# Tuning a minibinder against a bacterial polymerase nucleotidyl transferase domain-containing protein

The starting design is a 92-residue minibinder that rests its second and third helices against a bacterial polymerase nucleotidyl transferase domain-containing protein.

Target sequence: MKTSLKTKEKTALAEFVSKVKRSLGKDLVSLHLFGSKARSASQKGSDVDVLVVVSRFSADIKNAVIDIAFDVNLKFDVYISPRVVPARIFSARVWRITPFVQNIRRESIPL

Starting binder: GVLLSRDQLKDAHERVKERIRKVLRERGASGDEVAEIMEILDVLYDFLMAAGVYDAETFFKYLFEPLEEDEEFRDAFEEIYDEELERVKRLQ

The predicted pose of the binder on its target:
Amino acid sequence: MKTSLKTKEKTALAEFVSKVKRSLGKDLVSLHLFGSKARSASQKGSDVDVLVVVSRFSADIKNAVIDIAFDVNLKFDVYISPRVVPARIFSARVWRITPFVQNIRRESIPL
Amino acid sequence: GVLLSRDQLKDAHERVKERIRKVLRERGASGDEVAEIMEILDVLYDFLMAAGVYDAETFFKYLFEPLEEDEEFRDAFEEIYDEELERVKRLQ
């Protein structure tokens, strides 16, 4: 597992994941760490980018995820940055066809 | 293929969003449906830029691909795709 997460970020991320799973239930499809923290070469102070894939997209779901991130960020003094996306984004052939996008997709880490 | 600048791709993305929003509103799409489609377009733009996709044909093809599921808007979405791709080709 190649990540550049600090110990407190790993702890915070685990709590974030647990709370999002509980809060969203069936509406949650998957969670992925992506961006610089998913690579071995992040810079100090970069966000912990988390892709939150949902089967039903709504303001309530987005706000619940944002609220959980805010609470966890405050508790652990970290910068988890969630991006809530509809599951059908993965039907886009961009994930399977373009070598450049395939490399970015490989860098994301399922949570 | 036709390569666009970062500024041209940003402009193309905003134009597509506005045109799609207009069609969705005219045809009575719900607020949640509009929000979902706008989010799809934003996420795809971000990923395409991160992947370095500056080829116009590739950009528009992948930007519109998830919208093929919205069969009730297919005619209008295909028109937007064709017109915006042709517009950027003429910028050469």

Helix 2 lies across the target's F57, V85, P86, I89, W95 and F100, while helix 3 meets its A92, R93, V94 and I97. Acidic binder residues form salt bridges with the target's R83, R88 and R93.

All structures and outcomes here are computed, with no affinities measured. Each variant is built on and compared with the reference, meaning the best design so far. Substitutions always refer to the binder.

## 1. L44A/F47M

On helix 2, L44 touches the target's I89 and F47 touches its W95. The interface after L44A/F47M is predicted to be more stable, and this becomes the reference.

A44 has no lasting contact, while M47 reaches the target's T98 and V101. Binder P66 gains target I89 as binder I40 loses it. A smaller residue beside a flexible methionine may help the helices settle, though neither substitution is tested alone.

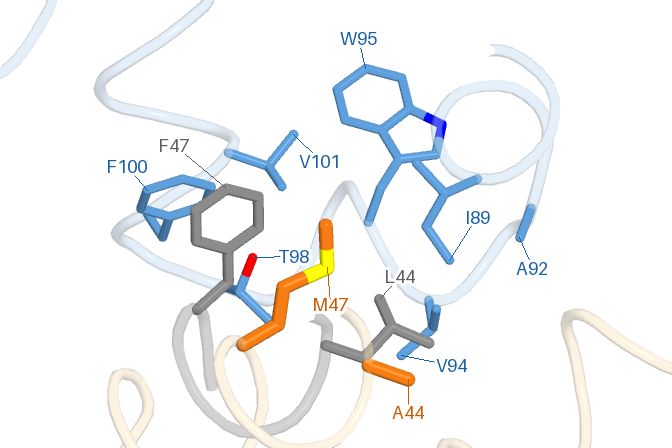
F47M and L44A near target I89, W95, T98 and V101, with old side chains gray, new ones orange and target residues blue. These views use one predicted model apiece and draw its polar contacts as dashes; the text follows the consensus of the predictions, so the two can differ.

## 2. A35G/E39L

Both sit on helix 2 against the target's F57, and E39 also touches target P86 and forms salt bridges with target K62 and R83. The predicted outcome is a large loss of affinity.

The binder can no longer be placed reliably. Leucine cannot form salt bridges and glycine may loosen the helix, but their effects cannot be separated.

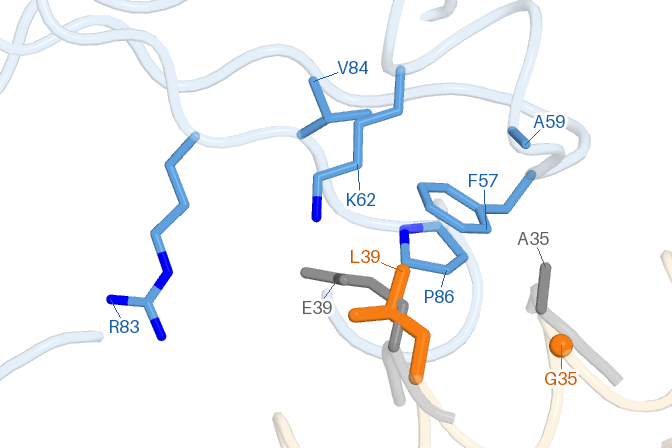
E39L and A35G near target F57, K62, R83 and P86.

## 3. R87Y

Binder R87, on helix 4, has no consistent contact with the target. R87Y is likely a wash, so the reference stays.

Tyrosine makes no lasting contact either, as expected away from the interface.

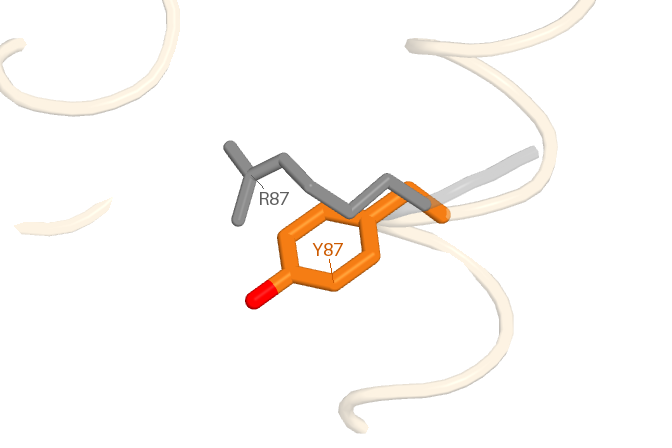
R87Y, with no target residue close enough to draw.

## 4. D70E

D70, in the loop after helix 3, forms a salt bridge with the target's R88. D70E is predicted to lower affinity.

Glutamate keeps the bridge, but binder E39 loses target P86. The extra methylene may shift how the binder sits, so matching the charge seems insufficient here.

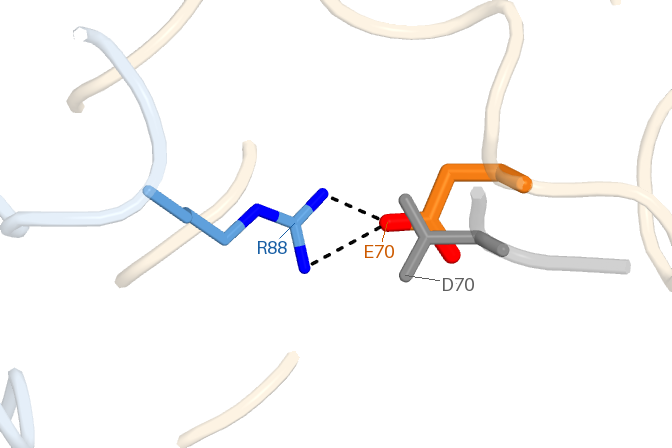
D70E beside target R88.

## 5. E39R

This time E39 changes alone, from its place among the target's F57, P86, K62 and R83. The variant is expected to bind more weakly than the reference.

R39 touches target F57 and S58 but forms neither salt bridge. Neighboring contacts rearrange, and binder D46 loses its bridge to target R83. A positive charge probably suits this basic patch poorly.

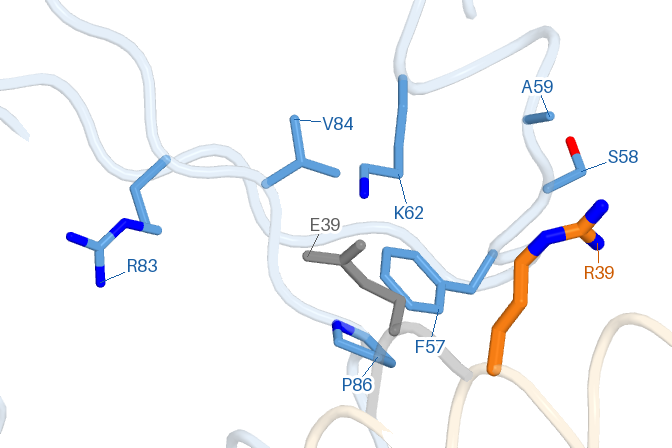
E39R near target F57, S58, K62 and R83.

## 6. P66Y

P66, on helix 3, rests against the target's I89 and A92. With tyrosine here, predicted binding is weaker than that of the reference.

Y66 keeps both contacts and adds target V94 and a backbone hydrogen bond to target R88. However, binder E36 and E39 lose target P86, and binder E65 loses its hydrogen bond to the target's R93 backbone. The ring may gain local contacts by displacing the rest of the interface.

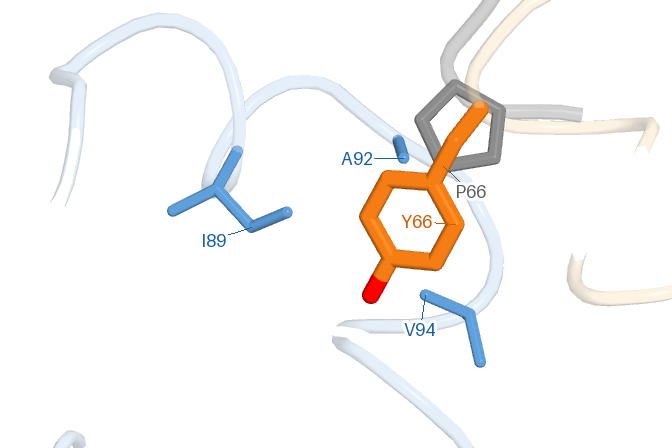
P66Y near target I89, A92 and V94.

## 7. I40P/L48A

On helix 2, I40 meets the target's P86 and R88, and L48 meets its V94. The modelled interface after I40P/L48A is far less stable.

No dependable binding arrangement emerges. Proline tends to disrupt a helix and alanine removes hydrophobic bulk, so either could be responsible.

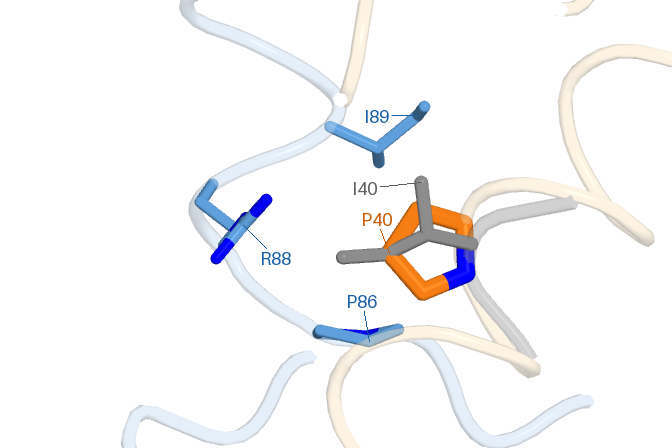
I40P near target P86, R88 and I89, with the variant overlaid on the reference pose.

## 8. E39N

Asparagine replaces the glutamate that touches target F57 and P86 and pairs with target K62 and R83. The prediction is a large loss of affinity.

The binder's position becomes uncertain. Asparagine removes the charge and is a poor helix former, though no contacts are available to show what matters.

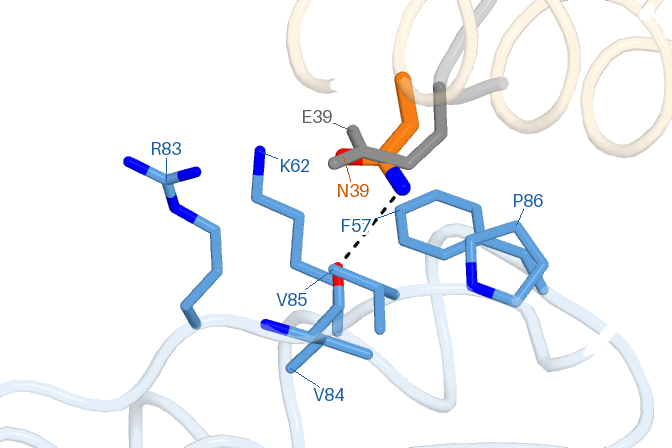
E39N near target F57, K62, R83 and P86.

## 9. D32Q/E65L

D32 on helix 2 touches the target's S58, while E65 on helix 3 lies against target R93 and hydrogen-bonds to its backbone. D32Q/E65L is likely a major setback.

No convincing complex is predicted. Leucine's side chain cannot accept a hydrogen bond, which is one plausible cause, but D32Q may contribute.

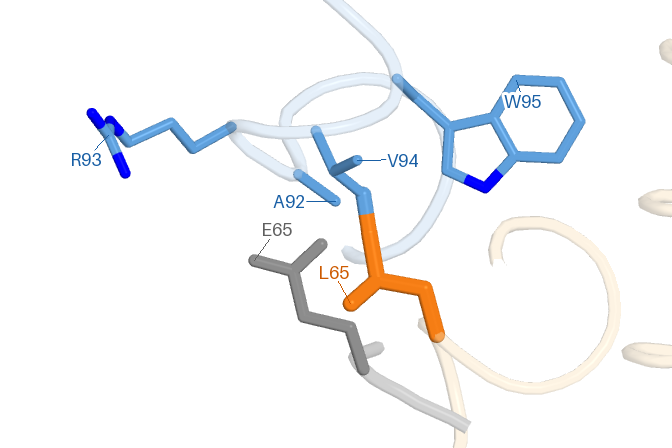
E65L near target A92, R93, V94 and W95.

## 10. D32Y/A50M

D32 contacts the target's S58, and A50, further along helix 2, only grazes its P99 and F100. This pair is computed to be affinity-lowering.

Y32 touches target R56 and hydrogen-bonds to the F57 backbone, while M50 meets target F100. Meanwhile, binder E39 loses its bridge to target R83, and binder A51 loses target T98. Added bulk at both ends may unseat the helix.

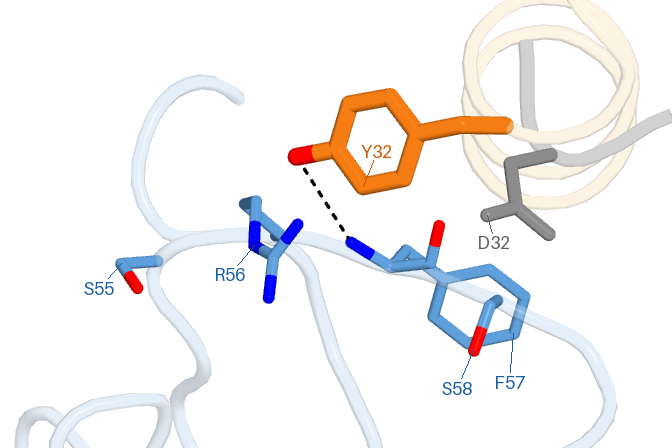
D32Y near target R56, F57 and S58.

## 11. Y62L/E65D

On helix 3, Y62 touches the target's V94 and I97, and E65 hydrogen-bonds to its R93 backbone. This binder is predicted to bind more strongly and becomes the reference.

L62 contacts target V94, W95 and T98, with a backbone hydrogen bond to W95. D65 touches target A92 and hydrogen-bonds to the backbone of R93, V94 and W95, while binder E39 loses target P86. The smaller pair may let helix 3 approach closely enough for aspartate to accept bonds from exposed backbone NH groups.

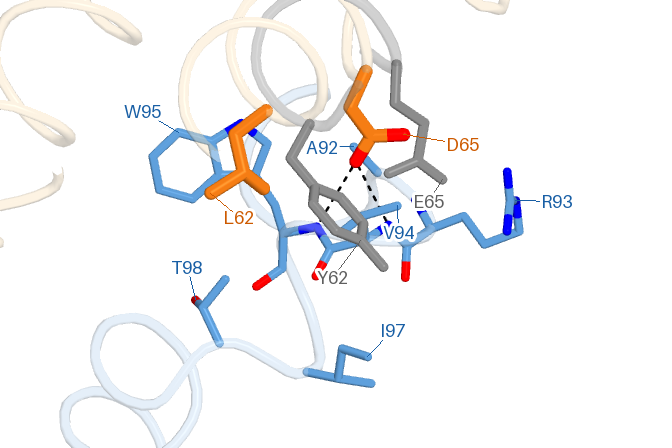
E65D and Y62L near target A92, R93, V94, W95 and T98.

## 12. A50E

A50 now has no persistent target contact. With glutamate there, modelled binding is weaker than that of the reference.

E50 merely brushes target F100. Binder A44 gains target W95, while binder E69 stops packing against target R88. A charge beside a hydrophobic ring may be costly, and the earlier methionine variant also gives no support for enlarging this position.

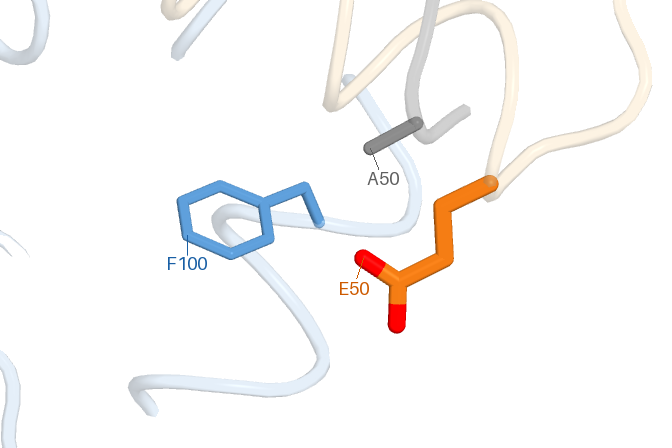
A50E beside target F100.

## 13. L48F/E68D

L48 on helix 2 now touches the target's W95, and E68 on helix 3 forms a salt bridge with its R93. The interface after L48F/E68D is predicted to be less stable.

Neither new residue holds a target contact, and binder P66 loses target I89, although binder A44 gains W95. Phenylalanine may fit poorly where leucine sat, but the pairing leaves that unproven.

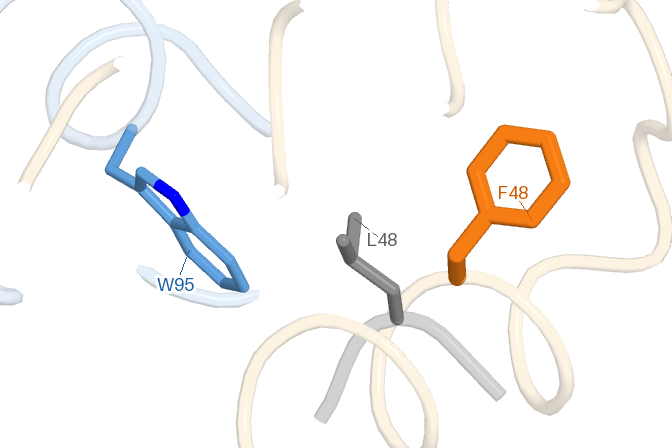
L48F beside target W95.

## 14. L62E/D65E

L62 and D65 together engage the target's A92 to W95 stretch, with L62 also reaching T98. The predicted outcome is essentially no change in affinity, and the reference stays.

E62 forms a salt bridge with target R93 as binder E68 loses its own, and E65 keeps only the R93 backbone hydrogen bond. The new bridge may compensate for the lost contacts, so the aspartate network appears not to be the only workable arrangement.

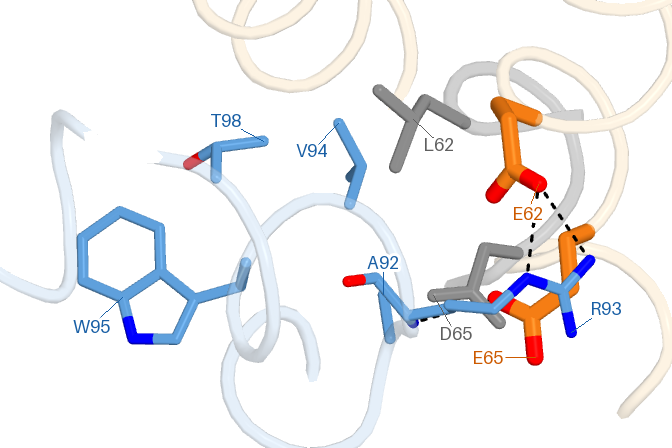
D65E and L62E near target R93, V94, W95 and T98.

## 15. E39G

In the current reference, E39 touches only the target's F57 and has no steady salt bridges. E39G is likely an improvement, and it is carried forward.

G39 makes only glancing contact with F57. Glutamate may have become dispensable once helix 3 changed, and removing the side chain could ease crowding. The leucine, arginine and asparagine variants all kept bulk here and were made while the bridges existed. The contacts alone do not explain the gain.

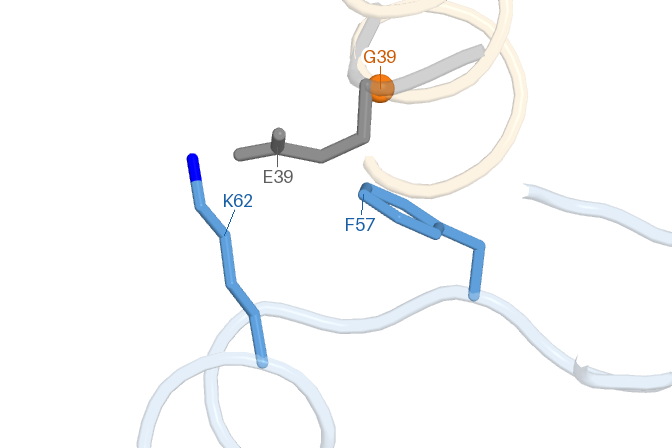
E39G near target F57 and K62.

## 16. E69D

Loop residue E69 lies against the target's R88 and forms a salt bridge with it. E69D is predicted to preserve affinity, leaving the reference unchanged.

The shorter aspartate has no stable target contact. This bridge therefore seems expendable, perhaps because binder D70 also pairs with R88.

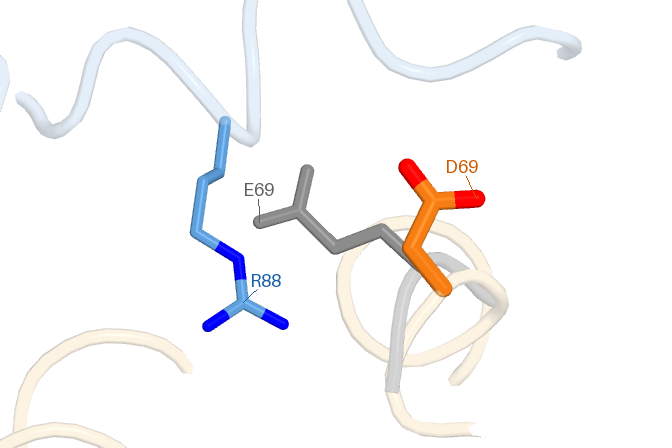
E69D beside target R88.

## 17. E69P

The same glutamate, paired with target R88, now becomes proline. This binder is expected to bind more weakly than the reference.

P69 holds no target contact. Binder L67 gains a backbone hydrogen bond to target R88, but binder D70 and E68 lose their bridges to R88 and R93. Since aspartate was tolerated, proline probably does its harm by reshaping the loop.

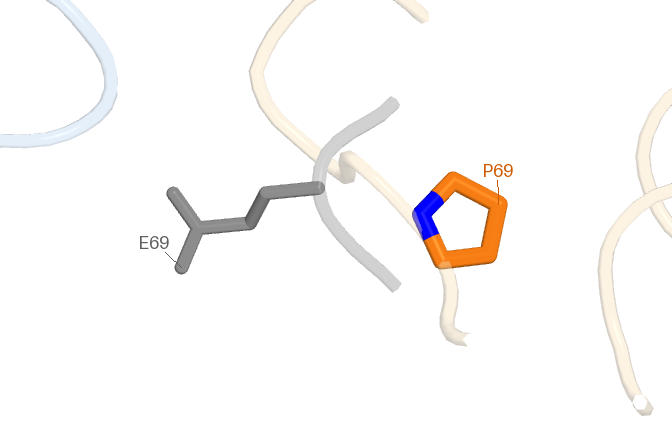
E69P with the earlier binder overlaid on the new pose and no target residue close enough to draw.

## 18. E68A

E68, at the end of helix 3, forms a salt bridge with the target's R93. With alanine here, predicted binding is stronger, and this becomes the reference.

A68 has no lasting target contact, while binder I40 regains target I89. An exposed bridge may be worth little, and helix-friendly alanine may permit better packing elsewhere. Aspartate also lost the bridge, in the weaker L48F pairing, so removing it does not guarantee a gain.

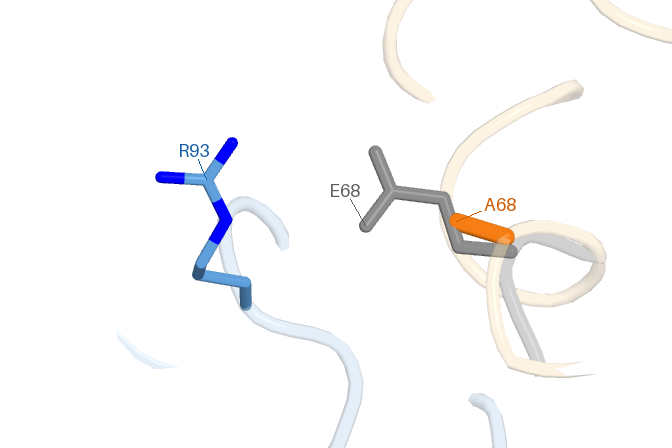
E68A beside target R93.

## 19. A44R/D70S

A44 on helix 2 lightly touches the target's I89 and W95, while D70 in the loop pairs with its R88. The modelled interface after A44R/D70S is far less stable.

The binder cannot be positioned with confidence. Arginine puts bulk and charge beside a hydrophobic patch, and serine removes a salt-bridging carboxylate, so either or both could matter.

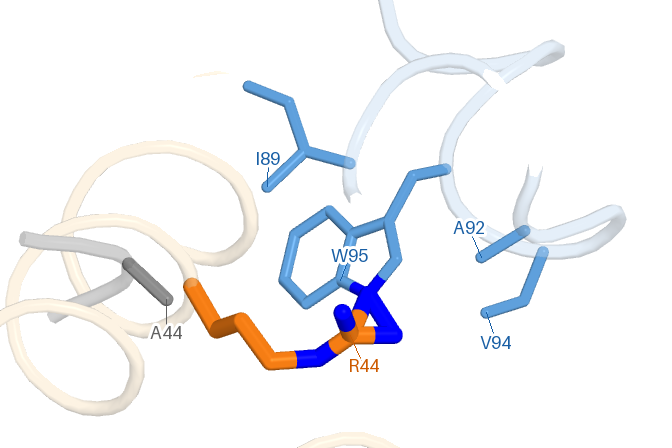
A44R near target I89, A92, V94 and W95.

## The final design and what the target favors

The best design is variant 18, which carries E39G/L44A/F47M/Y62L/E65D/E68A. It is predicted to bind far better than the starting design, with a confidently modelled interface.

Final binder: GVLLSRDQLKDAHERVKERIRKVLRERGASGDEVAEIMGILDVAYDMLMAAGVYDAETFFKLLFDPLAEDEEFRDAFEEIYDEELERVKRLQ

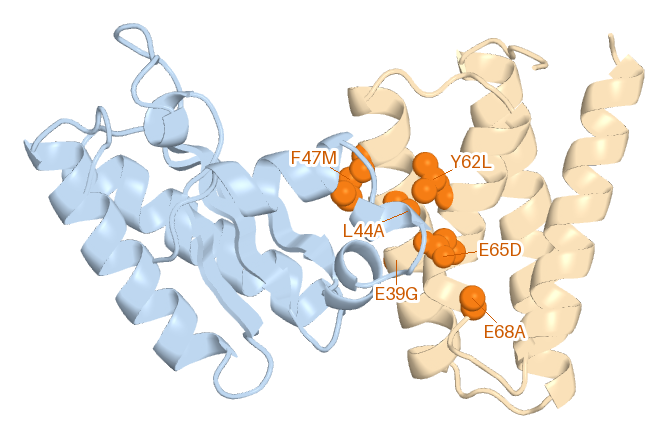
The whole final complex, with the target pale blue, the binder pale orange and side chains that differ from the start as orange spheres.

The predictions favor moderately sized hydrophobic side chains at binder I40, V43, M47, L48, L62 and P66, covering the target's V85, P86, I89, V94, W95 and F100. Binder E36 holds one edge through the target's F57 backbone.

At binder position 65, they favor a carboxylate facing the target's R93 to W95 backbone, either aspartate paired with L62 or, about equally, glutamate paired with E62. Aspartate is preferred to glutamate at 70, opposite target R88, while 69 accepts either acid.

Small residues are favored at binder positions 44, 50 and 68, and glycine at 39 once helix 3 is remodelled. The predictions argue against arginine or asparagine at 39, tyrosine at 66 and proline at 69. Paired variants also counsel caution with proline at 40, arginine at 44, phenylalanine at 48 and leucine at 65. Overall, they favor a close fit over extra bulk or additional salt bridges.